Designing a nanobody against a Flavobacterium STAS domain-containing protein

An arginine stands out on a helix of this target, a Flavobacterium STAS domain-containing protein, offering both a positive charge and a long, partly nonpolar stem. The binder is a nanobody. All structures and binding changes here come from computer predictions, and none is measured.

Target: MRTRVLTLKPLVMSLKITCNSEIYEINGNMGAQNINSVVNYFHSLINTHPKRIQILFEKDQEIDRICVRALYLLYKKAVSEHVVFQIFSKSKKIEKMFKDEKINHILRKVNL

Starting binder: EVQLVESGGGLVQAGGSLRLSCVASGITSDLYFMAWYRQPPGNERDWVATIYDDDTYYADSVKGRFTVSRDNAKNTLYLQMNSLEPEDTATYYCWDIQNFIWGQGTLVTVSS

Numbering is sequential along each chain, without an antibody scheme. That arginine is target R65, initially paired with binder D55. Each mutant is made from, and compared with, the template, the best design so far. Edits always name binder residues.

1. Problem: Can Y57->M with F100->L be regarded as beneficial for predicted binding? Solution: No, the pair is highly detrimental. In the template, Y57 in CDR2 rests on target I66, and F100 in CDR3 covers target V39, H43, L73, L74 and K77. The mutant has no reliable pose; losing both broad rings may explain why.

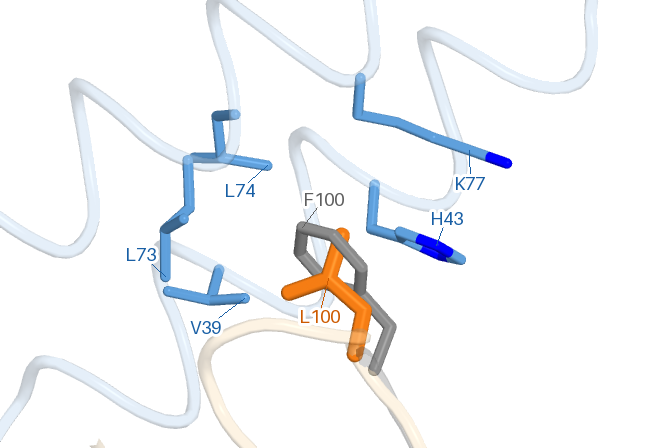
F100->L near target V39, H43, L73, L74 and K77, with the old side chain gray, the new one orange and the target's residues blue. Each close-up shows one of several predicted models, with close polar atoms joined by dashes; the discussion ignores those that don't recur across predictions.

2. Problem: My colleague expects D55->V with Q98->E to weaken binding. Do the predictions agree? Solution: No, binding is comparable. Valine gives up the salt bridge to target R65, while E98 in CDR3 still leans on target L73. That bridge seems dispensable here. The template stays.

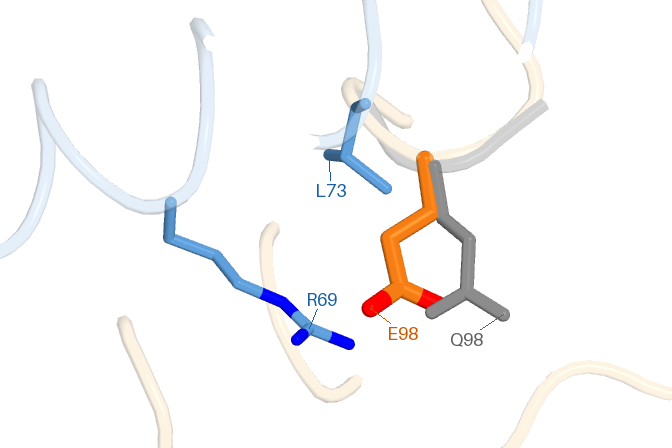
Q98->E near target R69 and L73.

3. Problem: Is predicted binding better after F33->W, Y52->H and W95->L, or not? Solution: Not. It is far worse, with no dependable pose. The original aromatics cover much of the site: F33 (CDR1) meets target I66, R69, A70 and L73; Y52 (CDR2), target R65, I66 and R69; W95 (CDR3), target I35, N36 and V39. Resizing them together probably spoils the fit.

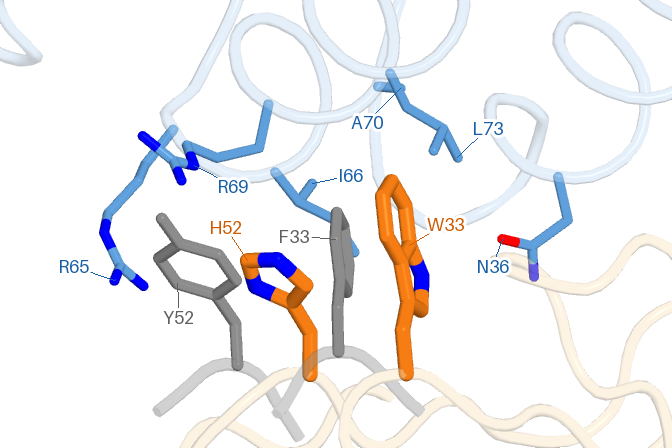
F33->W and Y52->H near target R65, I66, R69 and L73.

4. Problem: Can Y57->R, Q98->L and F100->Y be considered helpful? Solution: No, predicted binding falls sharply. The old side chains touch target I66, L73 and the patch around V39. The mutant cannot be placed confidently, so no single edit can be blamed.

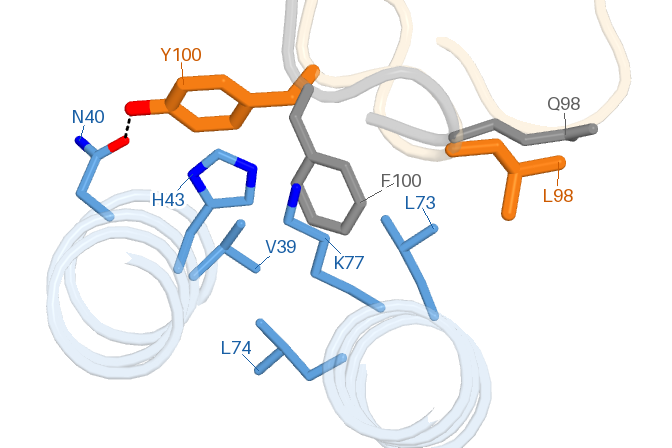
F100->Y and Q98->L near target V39, H43, L73 and K77.

5. Problem: Does F33->Q with I97->L bind more poorly, as my colleague thinks? Solution: Yes, far more poorly in the prediction. Binder I97 in CDR3 only grazes target L73, whereas F33 sits among nonpolar groups that may suit glutamine badly. No trustworthy pose confirms this.

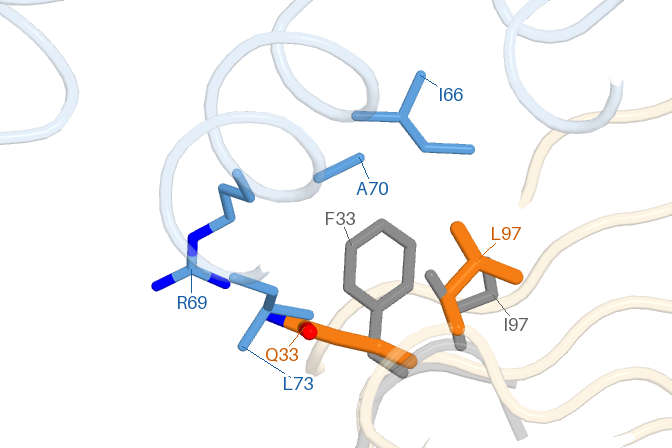
F33->Q and I97->L near target I66, R69, A70 and L73.

6. Problem: Is predicted binding better after Y32->D, D53->E and D55->E? Solution: Better, yes. In CDR2, E53 gains a salt bridge to target R65 and E55 retains one, plausibly helped by glutamate's longer reach. Binder position 32 in CDR1 still makes no lasting contact. This mutant becomes the template.

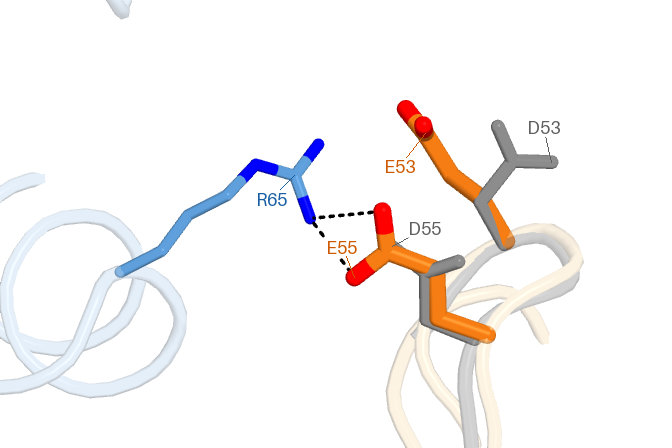
D55->E and D53->E near target R65.

7. Problem: Can E55->D with I97->V be regarded as beneficial? Solution: No, it is predicted to be detrimental. D55 still pairs with target R65, and V97 brushes target L73 as isoleucine does. The contacts do not explain the loss.

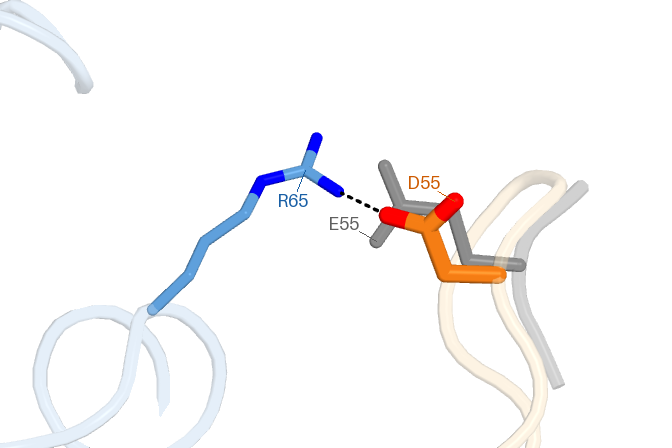
E55->D near target R65.

8. Problem: My colleague expects weaker binding from T50->V, E55->D and F100->I. What is your opinion? Solution: The prediction supports your colleague. V50 in CDR2 settles against target I66 and D55 keeps its bridge, but I100 loses target L73, L74 and K77. Isoleucine seems too small to span this patch.

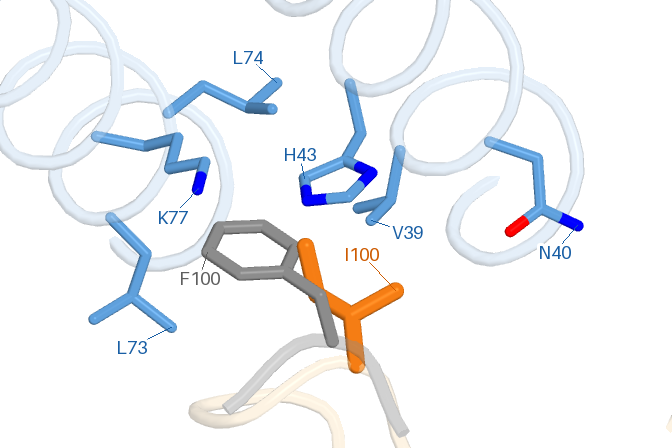
F100->I near target V39, H43, L73, L74 and K77.

9. Problem: Is modelled binding better after Y57->I, W95->S and F100->I, or not? Solution: Not. It is much worse. I57 touches target A32 and I66, but S95 trades tryptophan's broad packing for a hydrogen bond to target N36, and I100 again misses target L73, L74 and K77. Lost nonpolar coverage is a likely cause.

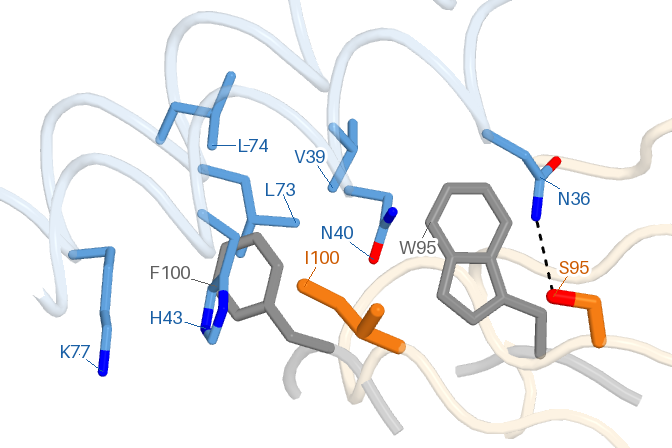
F100->I and W95->S near target N36, V39, H43 and L73.

10. Problem: Can F33->W, T50->Q and Y52->H be counted as a gain? Solution: No, they bring a large predicted loss. W33 keeps phenylalanine's partners, and Q50 hydrogen-bonds to target N36 and the A32 backbone. However, H52 loses target R65 and R69, including tyrosine's hydrogen bond to R69, and binder E55 loses its bridge. The new bonds apparently cannot compensate.

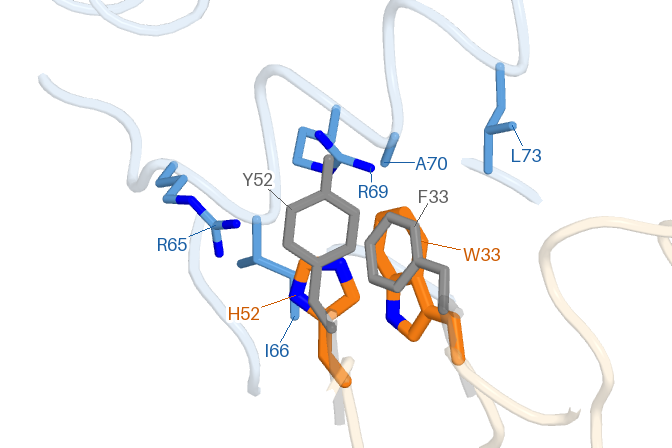
F33->W and Y52->H near target R65, I66, R69 and L73.

11. Problem: Is my colleague right that E55->Q, W95->N and Q98->I weaken binding? Solution: Yes, as modelled. Neutral Q55 cannot form a salt bridge with target R65, and N95 hydrogen-bonds to target N36 but leaves I35 and V39. Either loss could matter. Binder I98 maintains the contact with target L73.

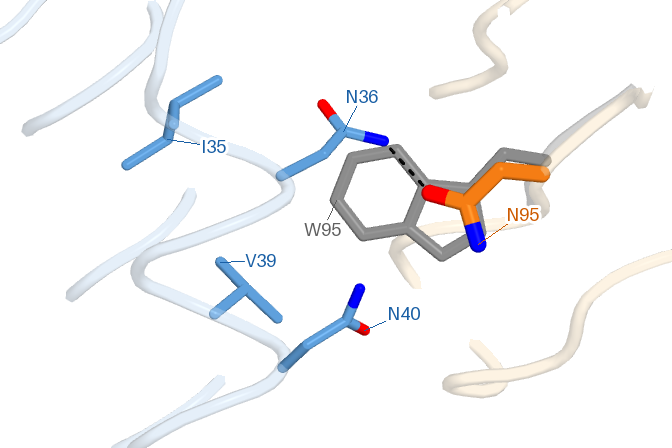
W95->N near target I35, N36, V39 and N40.

12. Problem: Is predicted binding better after Y52->L with F100->E? Solution: No, far worse, and the pose is uncertain. Leucine lacks the hydroxyl to bond with target R69, while glutamate would bring charge to the nonpolar patch of target V39, L73 and L74.

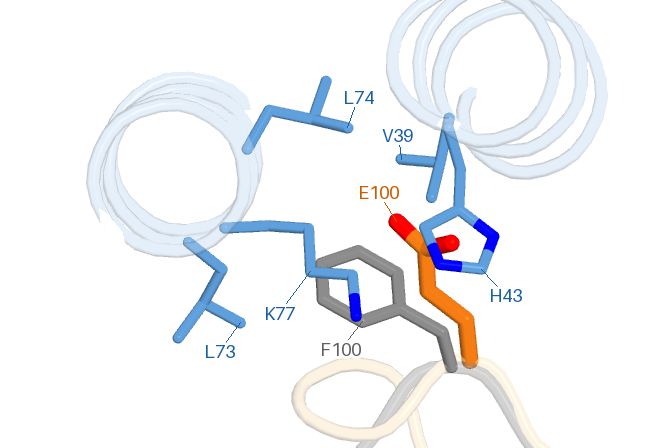
F100->E, laid onto the template's pose, near target V39, H43, L73, L74 and K77.

13. Problem: Can T50->S with I97->R be regarded as beneficial? Solution: No, predicted binding drops steeply and no reliable pose emerges. Both original residues touch the target only lightly, so contacts explain little. The new arginine may clash with target L73 or repel target R69.

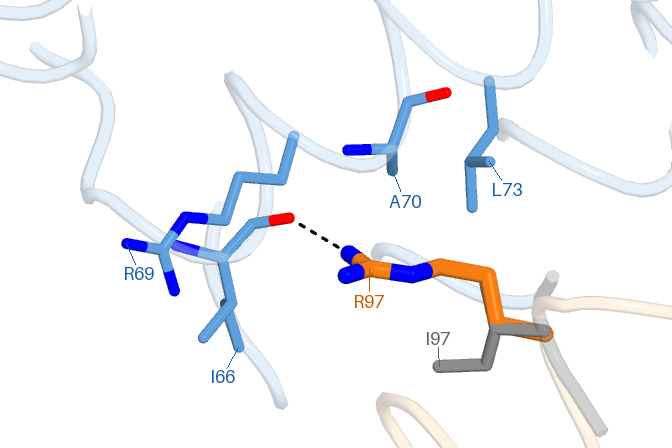
I97->R near target I66, R69, A70 and L73.

14. Problem: My colleague suspects that Y52->A with W95->Y binds more poorly. Is that so? Solution: Yes, by a wide predicted margin. A52 touches target I66 but reaches neither arginine. Y95 hydrogen-bonds to target N40 yet loses tryptophan's packing, suggesting that a ring alone is insufficient.

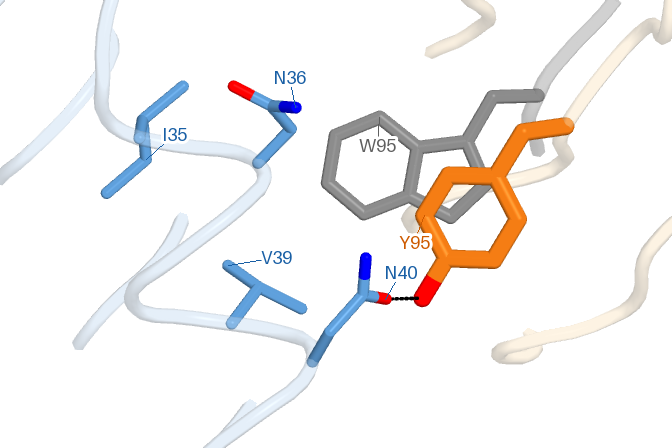
W95->Y near target I35, N36, V39 and N40.

15. Problem: Is computed binding better after F33->V, Y52->A and F100->Y, or not? Solution: Not. It is far worse, with no credible pose. The first two edits remove bulk facing target I66 and R69, and the third adds a hydroxyl to a largely nonpolar contact. Their effects cannot be separated.

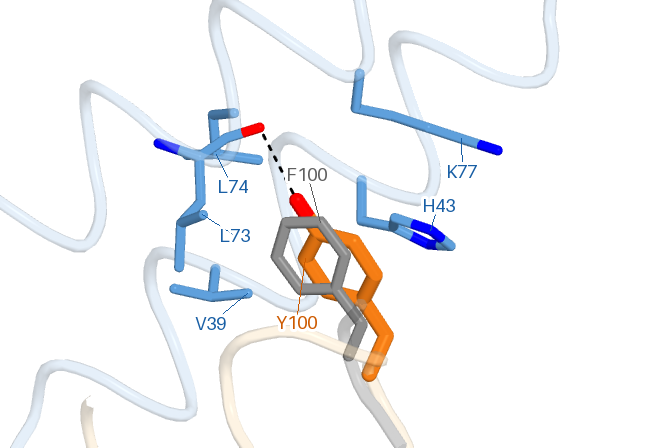
F100->Y near target V39, H43, L73, L74 and K77.

16. Problem: Can Y52->A, E55->D and Y57->H be considered helpful? Solution: No, they are strongly detrimental in the prediction. A52 again loses the target's arginines, and H57 shifts from target I66 to A32. D55 keeps its bridge and binder E53 adds one to target R69, so charge pairing apparently cannot replace the tyrosines.

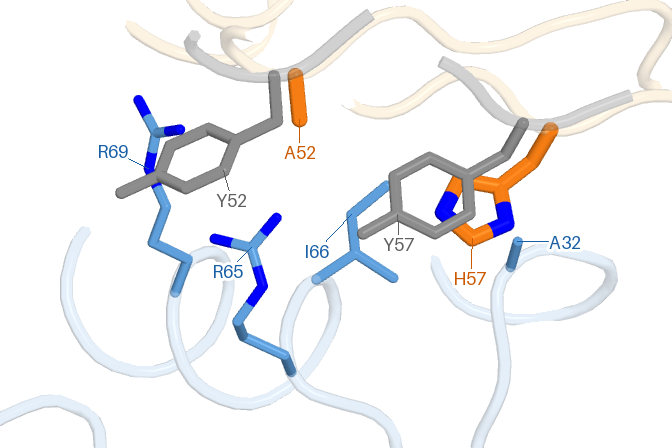
Y52->A and Y57->H near target A32, R65, I66 and R69.

17. Problem: Does F33->I with Y57->R bind more poorly, as my colleague thinks? Solution: No, it is predicted to bind more strongly. I33 retains phenylalanine's partners, while R57 lies along target A32 and I66 and forms a salt bridge with target D64. Binder D32 now pairs with target R69 and touches L73, perhaps given room by the smaller I33. This mutant becomes the template.

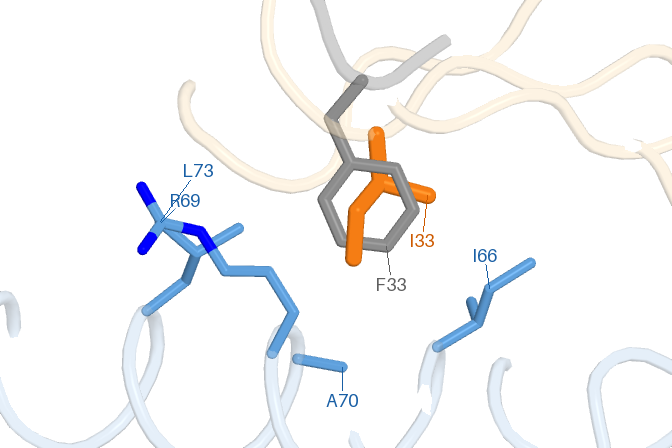
F33->I near target I66, R69, A70 and L73.

18. Problem: Is predicted binding better after I33->F, E53->D and R57->Y? Solution: No, it is much worse. F33 meets the same target residues as isoleucine, but binder D53, R57's replacement Y57 and the unedited D32 no longer offer salt bridges to target R65, D64 and R69, respectively. Losing this charged network probably accounts for the drop.

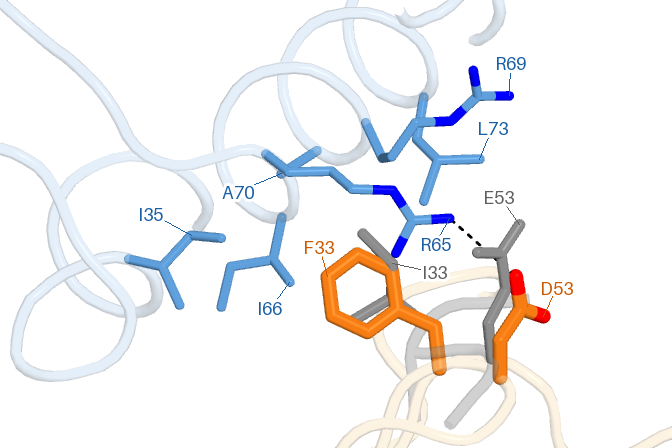
I33->F and E53->D near target R65, I66, R69 and L73.

The best design is mutant 17, which carries Y32->D, F33->I, D53->E, D55->E and Y57->R. It is predicted to bind far better than the starting nanobody, with a confidently modelled interface.

Final binder: EVQLVESGGGLVQAGGSLRLSCVASGITSDLDIMAWYRQPPGNERDWVATIYEDETRYADSVKGRFTVSRDNAKNTLYLQMNSLEPEDTATYYCWDIQNFIWGQGTLVTVSS

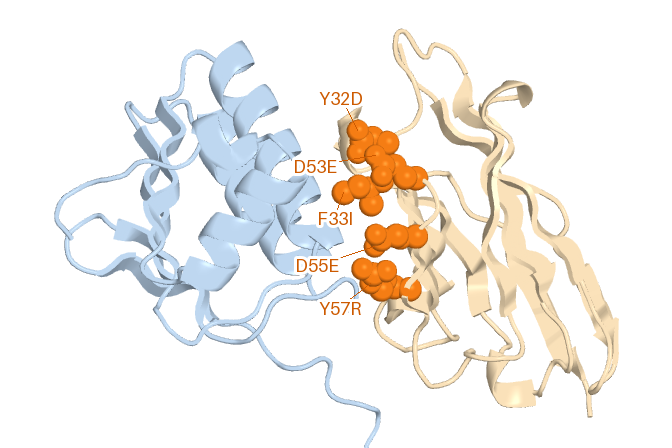
The final complex, with the target pale blue, the binder pale orange and side chains that differ from the start as orange spheres.

The predictions favor broad nonpolar coverage bordered by complementary charges. On the binder, keep Y52 against target R65, I66 and R69, W95 against target N36 and V39, and F100 against target V39, H43, L74 and K77. Binder position 33 suits a medium-to-large hydrophobic side chain, isoleucine in the best design. Around this core, the predictions favor glutamates at binder 53 and 55 for target R65, aspartate at 32 for target R69, and arginine at 57 for target D64. Avoid shrinking the aromatics at 52, 95 and 100, trading their packing for isolated hydrogen bonds, or putting charge at 97 or 100. Because every mutant combines edits, these preferences are inferences from groups of changes.